Substitutions in a minibinder against a bacterial cytoplasmic protein

The target is a bacterial cytoplasmic protein, or possibly one domain of it.

Target sequence: MKAVKIPYDQLSPGALHGVLEEFVTRDGTDYGEVEIPVETKIAQVLAQFRSGKAVIVFDQETESCTILRIDDPLVKTLG

Starting binder sequence: SPELEILLKISLNMGKELEKYLEEAEEAPVEEVEIKAYKIYDKYIKILRNTVKNEGIAEELAKAIRALFRTDLRYQLKKFRKRKAAKAANQ

Predicted complex (target, then binder):
Amino acid sequence: MKAVKIPYDQLSPGALHGVLEEFVTRDGTDYGEVEIPVETKIAQVLAQFRSGKAVIVFDQETESCTILRIDDPLVKTLG
Amino acid sequence: SPELEILLKISLNMGKELEKYLEEAEEAPVEEVEIKAYKIYDKYIKILRNTVKNEGIAEELAKAIRALFRTDLRYQLKKFRKRKAAKAANQ
């Protein structure tokens, strides 16, 4: 099993928040971007989950969770 | 899938127990909290190994549980430290 889709709404609140926070803080502030508070970035990603546009994926090779858009080619291969 | 259901159930219960402990551990040093958190993790890894007899499948699920535990603990410790700092400032 190379990667697994994880339903965001079946994680504990702490695990969900932890995945979200790590995702939005991973790259830091892009040069030229207006600084957006972490909690605002988290809310934006949560809205993508609620609209069905994003999915959490556990990657076995990196042993980590990430967030992909539902239309990502990698997600299509997971079923 | 049965494997996904097992992963989600164990991870959810582990996260609930971790959160409950950290709510009750207001006075403990961070080092003691981390030790207890990993005892909770070890408990749920034992549950996983008793539930999933195929060792290869159990190892794969344990990797996912470890990843979810680490991120849950990181968030819970951040909240715990913030509460301790706020309490110290009020004294």

All structures and binding effects described here are predicted by computation, not measured in a laboratory.

1. The starting binder is the first baseline, the design a mutant is built on and compared with. On its helix 3, R66 and R74 form salt bridges with target E63 and E22, and L68 rests against target L11. Does a mutant with R66→K, L68→M and R74→D lose or gain affinity? Result: It is predicted to lose a great deal, and is dropped. No reliable bound structure emerges. Aspartate may repel target E22, but the three effects cannot be separated.

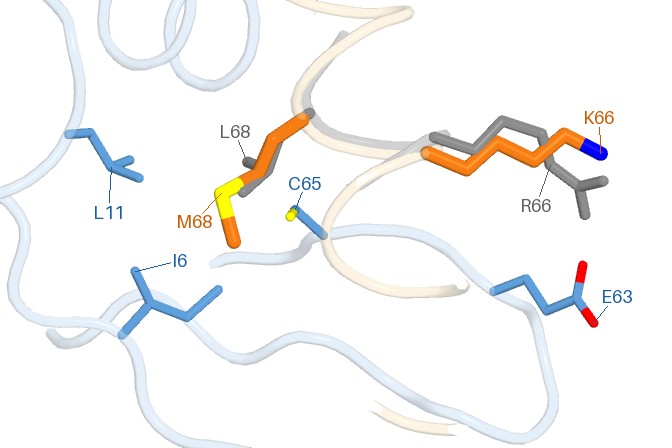
Binder L68→M and R66→K near target I6, L11, E63 and C65, with old side chains gray, new ones orange and target residues blue. Throughout, dashed lines are the polar contacts of just the one model drawn; some don't hold up in repeat predictions, and the text doesn't count them.

2. Binder L8, on helix 1, contacts target P7 and Q10. On helix 3, E60 grazes target M1 and Q60, and A64 meets target F58. How does a mutant with L8→I, E60→N and A64→S bind compared with the baseline? Result: Predicted binding is far weaker, so the baseline stays. The mutant cannot be placed on the target with confidence. Altered branching at 8 or added polarity at 64 could disturb nonpolar packing.

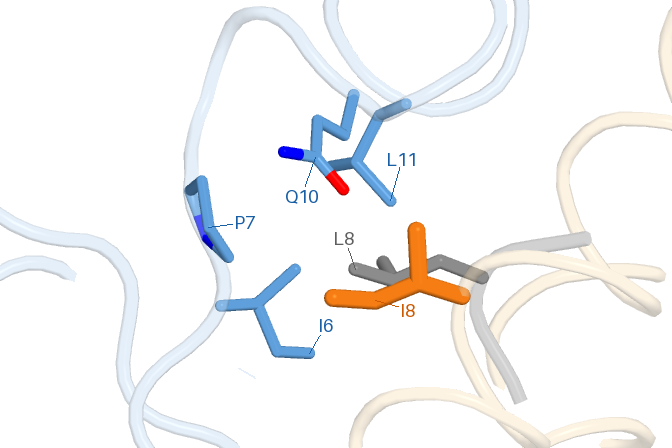
Binder L8→I near target I6, P7, Q10 and L11.

3. Binder L4, on helix 1, only brushes target V4 and K5. Is L4→Y likely to strengthen binding? Result: No, it is predicted to be neutral and is not kept. Tyrosine lies against both strand residues and hydrogen-bonds to the backbone of target K5, yet these added contacts bring no clear benefit.

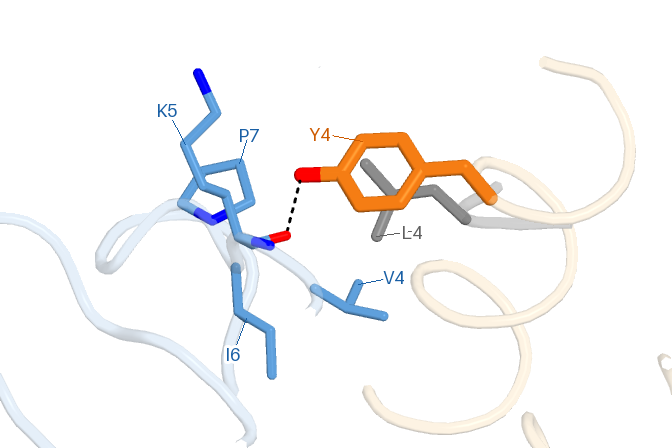
Binder L4→Y beside target V4, K5, I6 and P7.

4. Binder K16, on helix 1, has no lasting contact with the target. Does the K16→L mutant lose or gain affinity? Result: It gains greatly in predicted affinity and becomes the baseline. Leucine lightly touches target S12 and P13, and binder K63 picks up target F58. Such modest contacts do not explain so large a gain. Removing a charge from the interface rim, or steadying helix 1, may contribute.

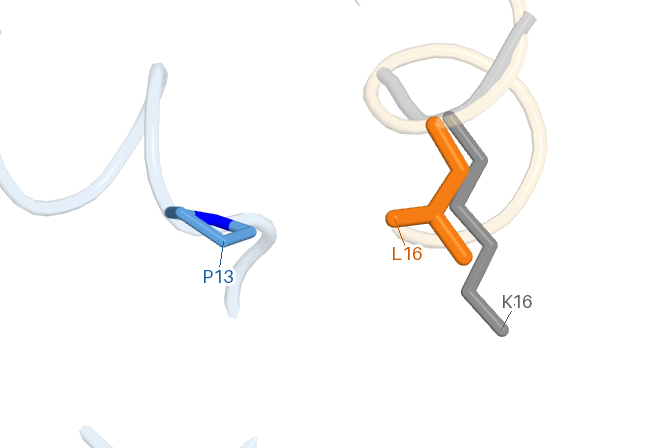
Binder K16→L near target P13.

5. Binder T71, on helix 3, sits against target G18 and hydrogen-bonds to its backbone. How does the T71→N mutant bind compared with the baseline? Result: It is predicted to bind more tightly and is carried forward. Asparagine spans target G18, V19 and E22, and binder L16 settles against target S12. Hydrogen bonds to target G18 and, from binder D72, to target S12 disappear, so a broader fit against the target helix may matter more here.

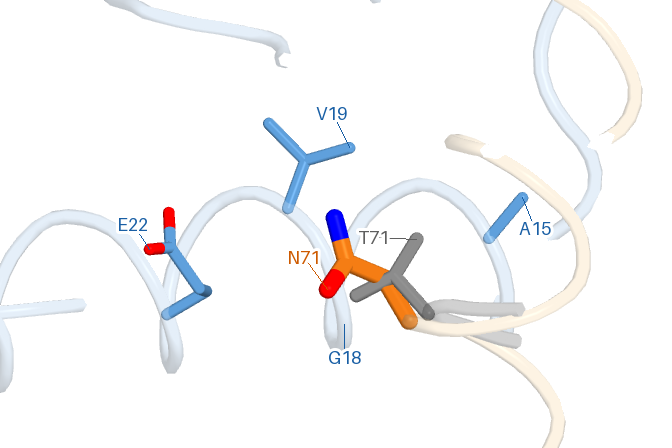
Binder T71→N beside target A15, G18, V19 and E22.

6. Binder D72, on helix 3, touches target G14 and A15 and hydrogen-bonds to the latter's backbone. Is D72→P likely to strengthen binding? Result: No, it is predicted to weaken binding sharply and is discarded. No dependable complex is found. Proline lacks the amide hydrogen that a helix uses for bonding, and may distort this stretch where it meets the target.

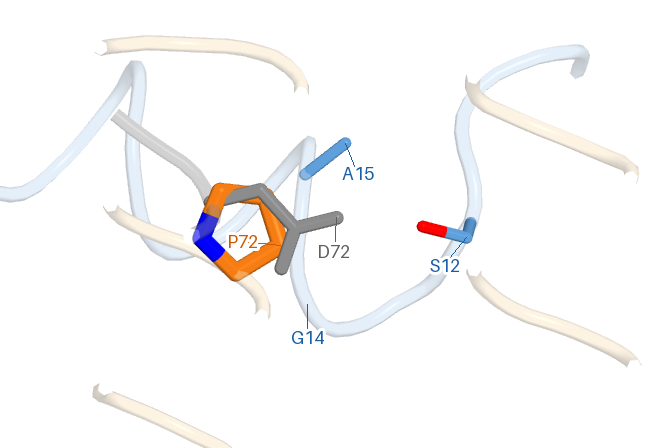
Binder D72→P near target S12, G14 and A15.

7. Binder E19, on helix 1, just reaches target P13. Does the E19→D mutant lose or gain affinity? Result: Neither gain nor loss is predicted, and the baseline stands. The shorter side chain keeps its charge and only skims target S12, P13 and G14, perhaps too lightly to matter.

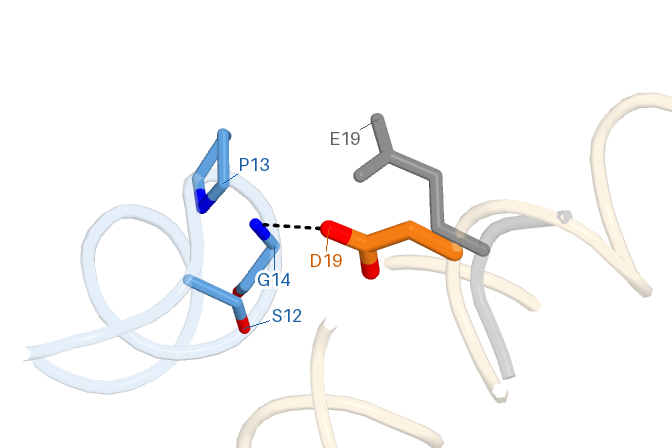
Binder E19→D near target S12, P13 and G14.

8. Binder L12, on helix 1, contacts target S12. On helix 3, R74 now only grazes target G18 and E22, while Y75 covers target G14 and H17. How does a mutant with L12→A, R74→H and Y75→W compare with the baseline? Result: It is predicted to bind far more weakly and is set aside. Binder A12 and H74 lose steady contact, while tryptophan keeps the tyrosine's partners. The two shorter side chains may leave gaps, though the bulkier ring could also be at fault.

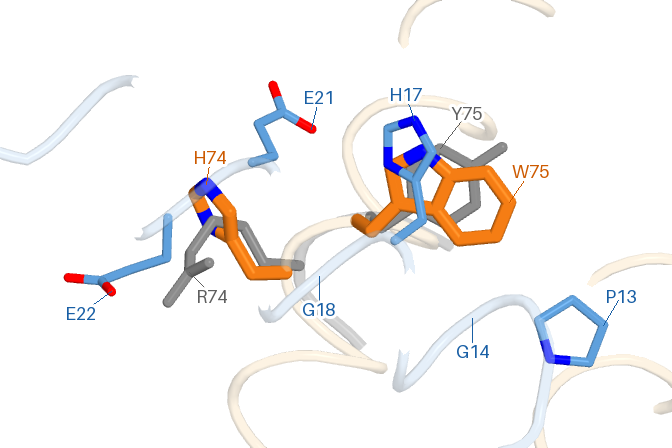
Binder Y75→W and R74→H near target G14, H17, G18, E21 and E22.

9. Binder L4 brushes target V4 and K5, L8 meets target P7 and Q10, and L68 nestles against target L11 and C65. Are L4→K, L8→I and L68→H together likely to strengthen binding? Result: No, predicted binding falls steeply, and the leucines stay. The binding arrangement becomes uncertain. Polar histidine may suit the nonpolar patch at target L11 poorly, but it is not tested alone.

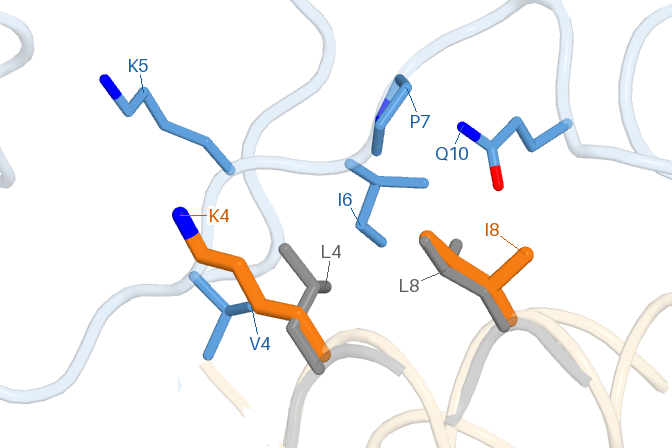
Binder L8→I and L4→K, laid onto the earlier design's pose, near target V4, K5, P7 and Q10.

10. On binder helix 1, L4 skims target V4 and K5, and L7 has no steady partner. On helix 3, E60 contacts target Q60. Does a mutant with L4→I, L7→R and E60→F lose or gain affinity? Result: It loses predicted affinity and is not kept. Phenylalanine reaches target M1, A3, V4, F58 and Q60, isoleucine meets target V4, and arginine finds no partner. Meanwhile, binder L16 and N71 lose their packing against target S12 and E22, suggesting that a closer fit in one region may cost another.

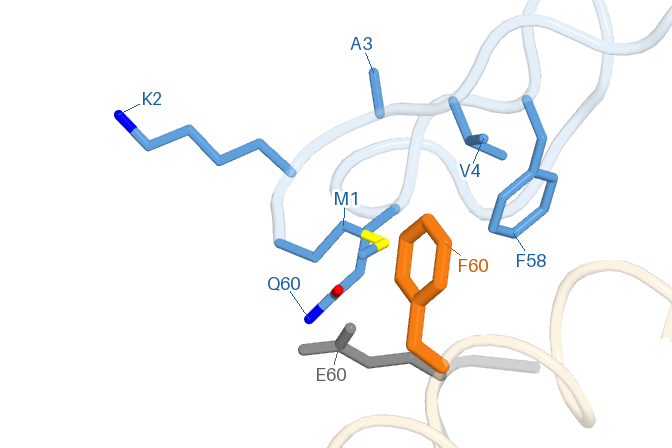
Binder E60→F among target M1, A3, V4, F58 and Q60.

11. Binder A64, on helix 3, lies against target F58. How does the A64→P mutant bind compared with the baseline? Result: It is predicted to bind about equally, so alanine stays. Proline keeps the contact with target F58, as suits a compact nonpolar residue. Lying nearer the start of the helix may make it easier to accommodate than at 72.

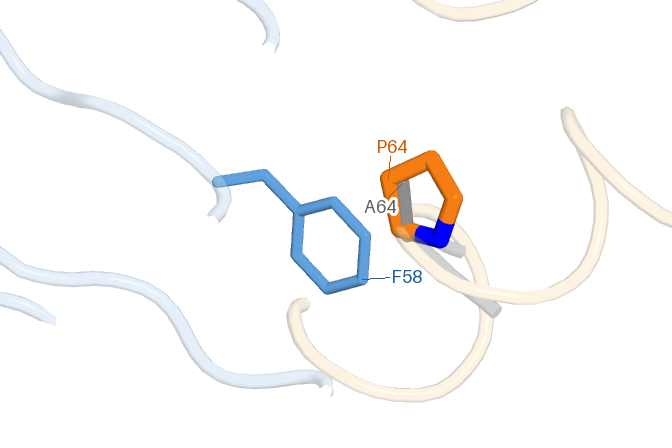
Binder A64→P beside target F58.

12. Binder L4 lightly touches target V4 and K5, and E19 grazes target P13. Binder D72 contacts target G14 and A15, hydrogen-bonding to the latter's backbone. Are L4→Y, E19→D and D72→G together likely to strengthen binding? Result: Yes, tighter binding is predicted, and all three enter the baseline. Tyrosine lies along target V4 and K5 and bonds to the K5 backbone, while glycine makes only faint contact. Binder D19 hydrogen-bonds to target S12 and the target G14 backbone, and the backbone of binder G15 bonds to target S12. The first two substitutions are neutral singly on their respective baselines, so trimming residue 72 may let helix 1 settle closer. Without D72→G alone, the credit belongs to the combination.

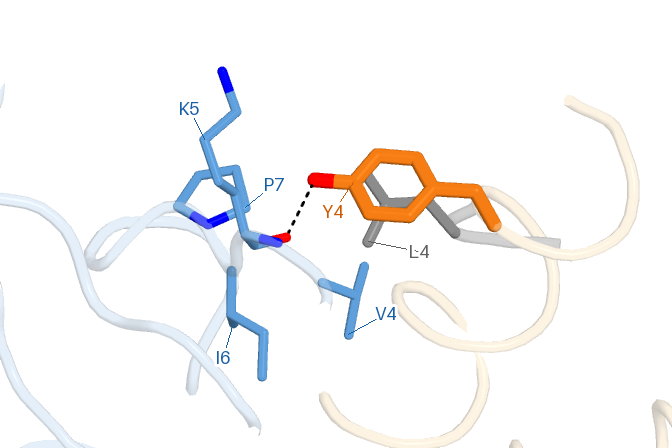
Binder L4→Y alongside target V4, K5, I6 and P7.

13. Binder L12 now rests on target Q10 and L11. Does the L12→M mutant lose or gain affinity? Result: Predicted affinity hardly moves, and leucine is retained. Methionine keeps both contacts and adds target S12. Either sizeable nonpolar side chain seems able to cover this loop.

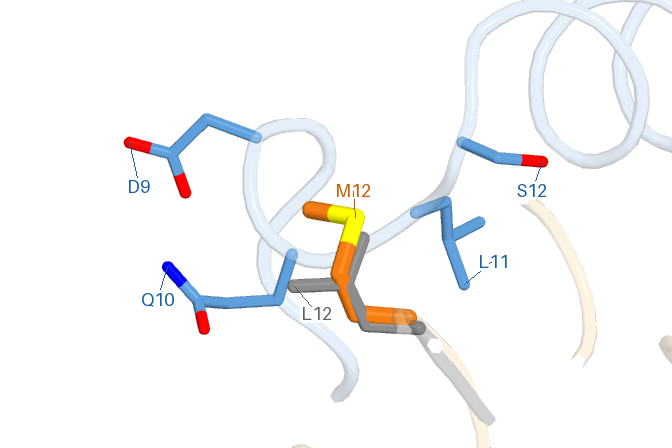
Binder L12→M near target D9, Q10, L11 and S12.

14. Binder E60 now touches target M1 and Q60, with a hydrogen bond to the M1 backbone and another from its own backbone to Q60. How does the E60→I mutant compare with the baseline? Result: Modelled binding is about the same, and the baseline holds. Isoleucine keeps only the packing against target Q60, which suggests that those hydrogen bonds contribute little overall.

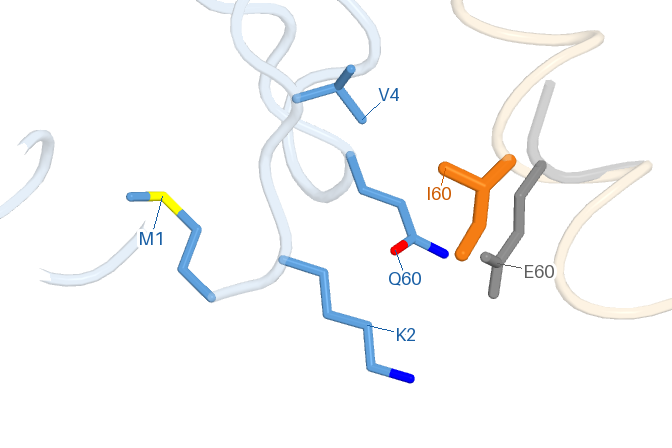
Binder E60→I near target M1, K2, V4 and Q60.

15. Binder Y4 lies along target V4 and K5 and bonds to the latter's backbone, L12 contacts target Q10 and L11, and R66 pairs with target E63. Are Y4→R, L12→Q and R66→F together likely to strengthen binding? Result: No, they are predicted to weaken it severely and are rejected. No convincing bound structure remains. Losing nonpolar packing along with a salt bridge is a plausible cause, though each substitution's share is unknown.

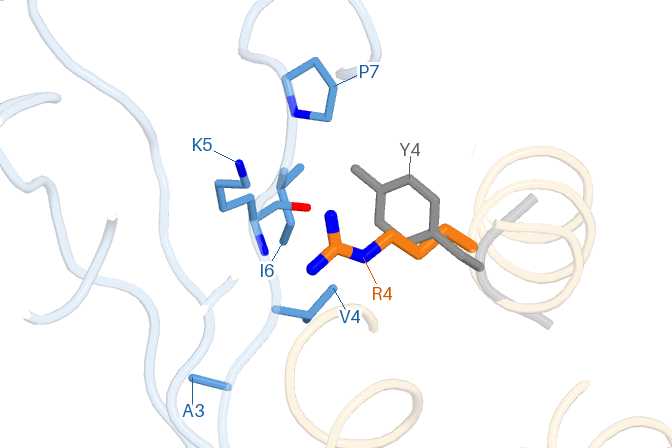
Binder Y4→R, laid onto the earlier design's pose, near target V4, K5, I6 and P7.

16. Binder L8 touches target P7, and D19 hydrogen-bonds to target S12 and the target G14 backbone. Binder R74 bonds to the target G18 backbone and leans on target E22. Does a mutant with L8→H, D19→E and R74→V lose or gain affinity? Result: A large loss is predicted, so the baseline is unchanged. Its placement is too uncertain to show contacts. Valine cannot reproduce arginine's reach or side-chain bonding, and histidine may fit poorly against target P7.

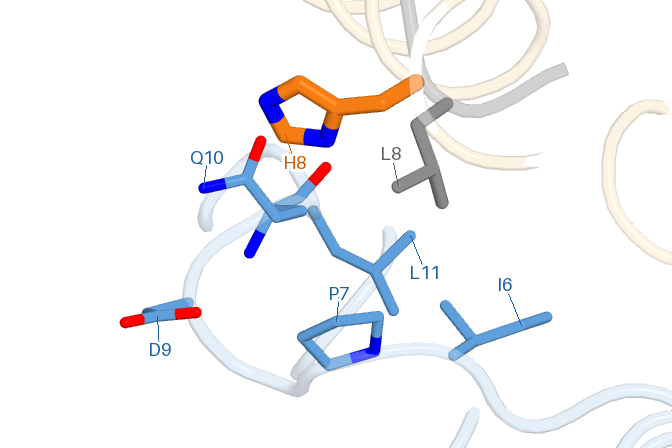
Binder L8→H, laid onto the earlier design's pose, near target I6, P7, Q10 and L11.

17. Binder K63, on helix 3, lies against target F58 and forms a salt bridge with target E63. How does the K63→N mutant bind compared with the baseline? Result: It is expected to bind much as the baseline does and is not adopted. Asparagine still meets target F58 and hydrogen-bonds to target Q60, which may offset the lost salt bridge.

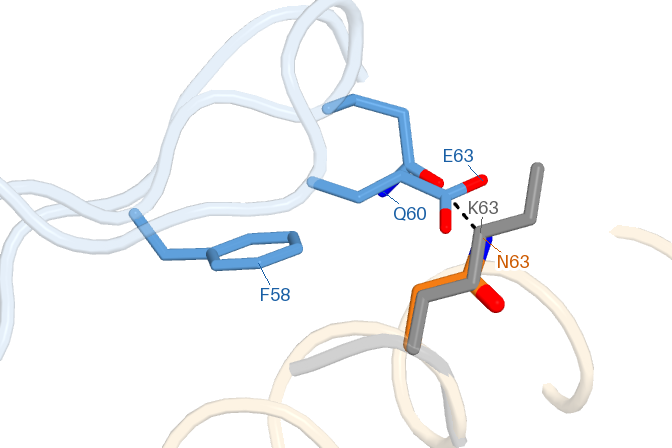
Binder K63→N near target F58, Q60 and E63.

18. Binder E60 touches and hydrogen-bonds with target M1 and Q60. Is E60→Y likely to strengthen binding? Result: No, the prediction is neutral, and glutamate stays. Tyrosine spreads over target K2, V4, F58 and Q60 and bonds to the V4 backbone. Binder R74, however, loses its hold on target G18 and E22, so the changes may cancel.

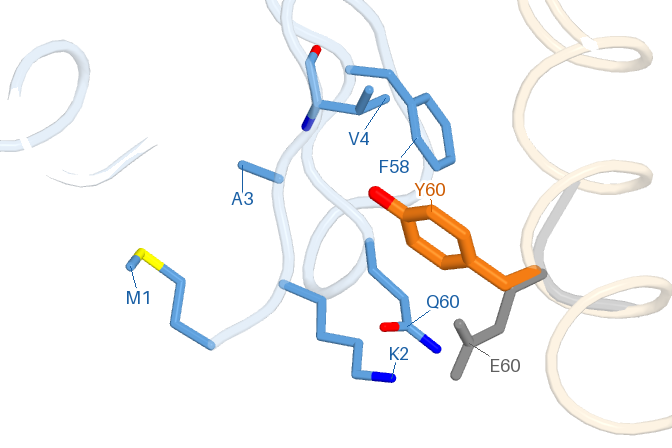
Binder E60→Y among target K2, V4, F58 and Q60.

The best design overall is mutant 12, which carries L4→Y, K16→L, E19→D, T71→N and D72→G. It is predicted to bind far more tightly than the starting binder, with a confidently modelled interface.

Final binder sequence: SPEYEILLKISLNMGLELDKYLEEAEEAPVEEVEIKAYKIYDKYIKILRNTVKNEGIAEELAKAIRALFRNGLRYQLKKFRKRKAAKAANQ

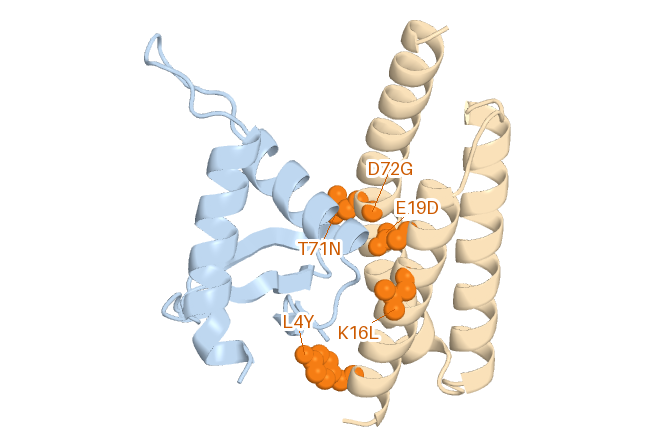
The final complex, with the target pale blue, the binder pale orange and side chains that differ from the start as orange spheres.

The predictions favor a binder that grips this target with two helices. On helix 1, they favor sizeable hydrophobic side chains at 4, 8 and 12 along the target stretch from V4 to L11, and especially leucine over lysine at 16, beside target S12. Tyrosine at 4 and a hydrogen-bonding aspartate at 19 help only in the combination that includes glycine at 72.

On helix 3, they favor compact nonpolar residues at 64 and 67 against target F58, leucine at 68 against target I6, L11 and C65, and asparagine over threonine at 71, facing target G18 and V19. Binder Y75 covers target G14 and H17, while the basic R66, R74 and K78 face target E63, E22 and E21. Of these, only asparagine at 71 has a benefit isolated by a single substitution, and positions 67 and 78 are never varied.

The predictions argue against proline at 72 and, less certainly because the substitutions come in groups, against replacing binder L8, R66, L68 or R74, or making position 12 small or polar. Positions 60 and 63 tolerate some change, but extra contacts from an aromatic ring at 60 bring no predicted gain in affinity.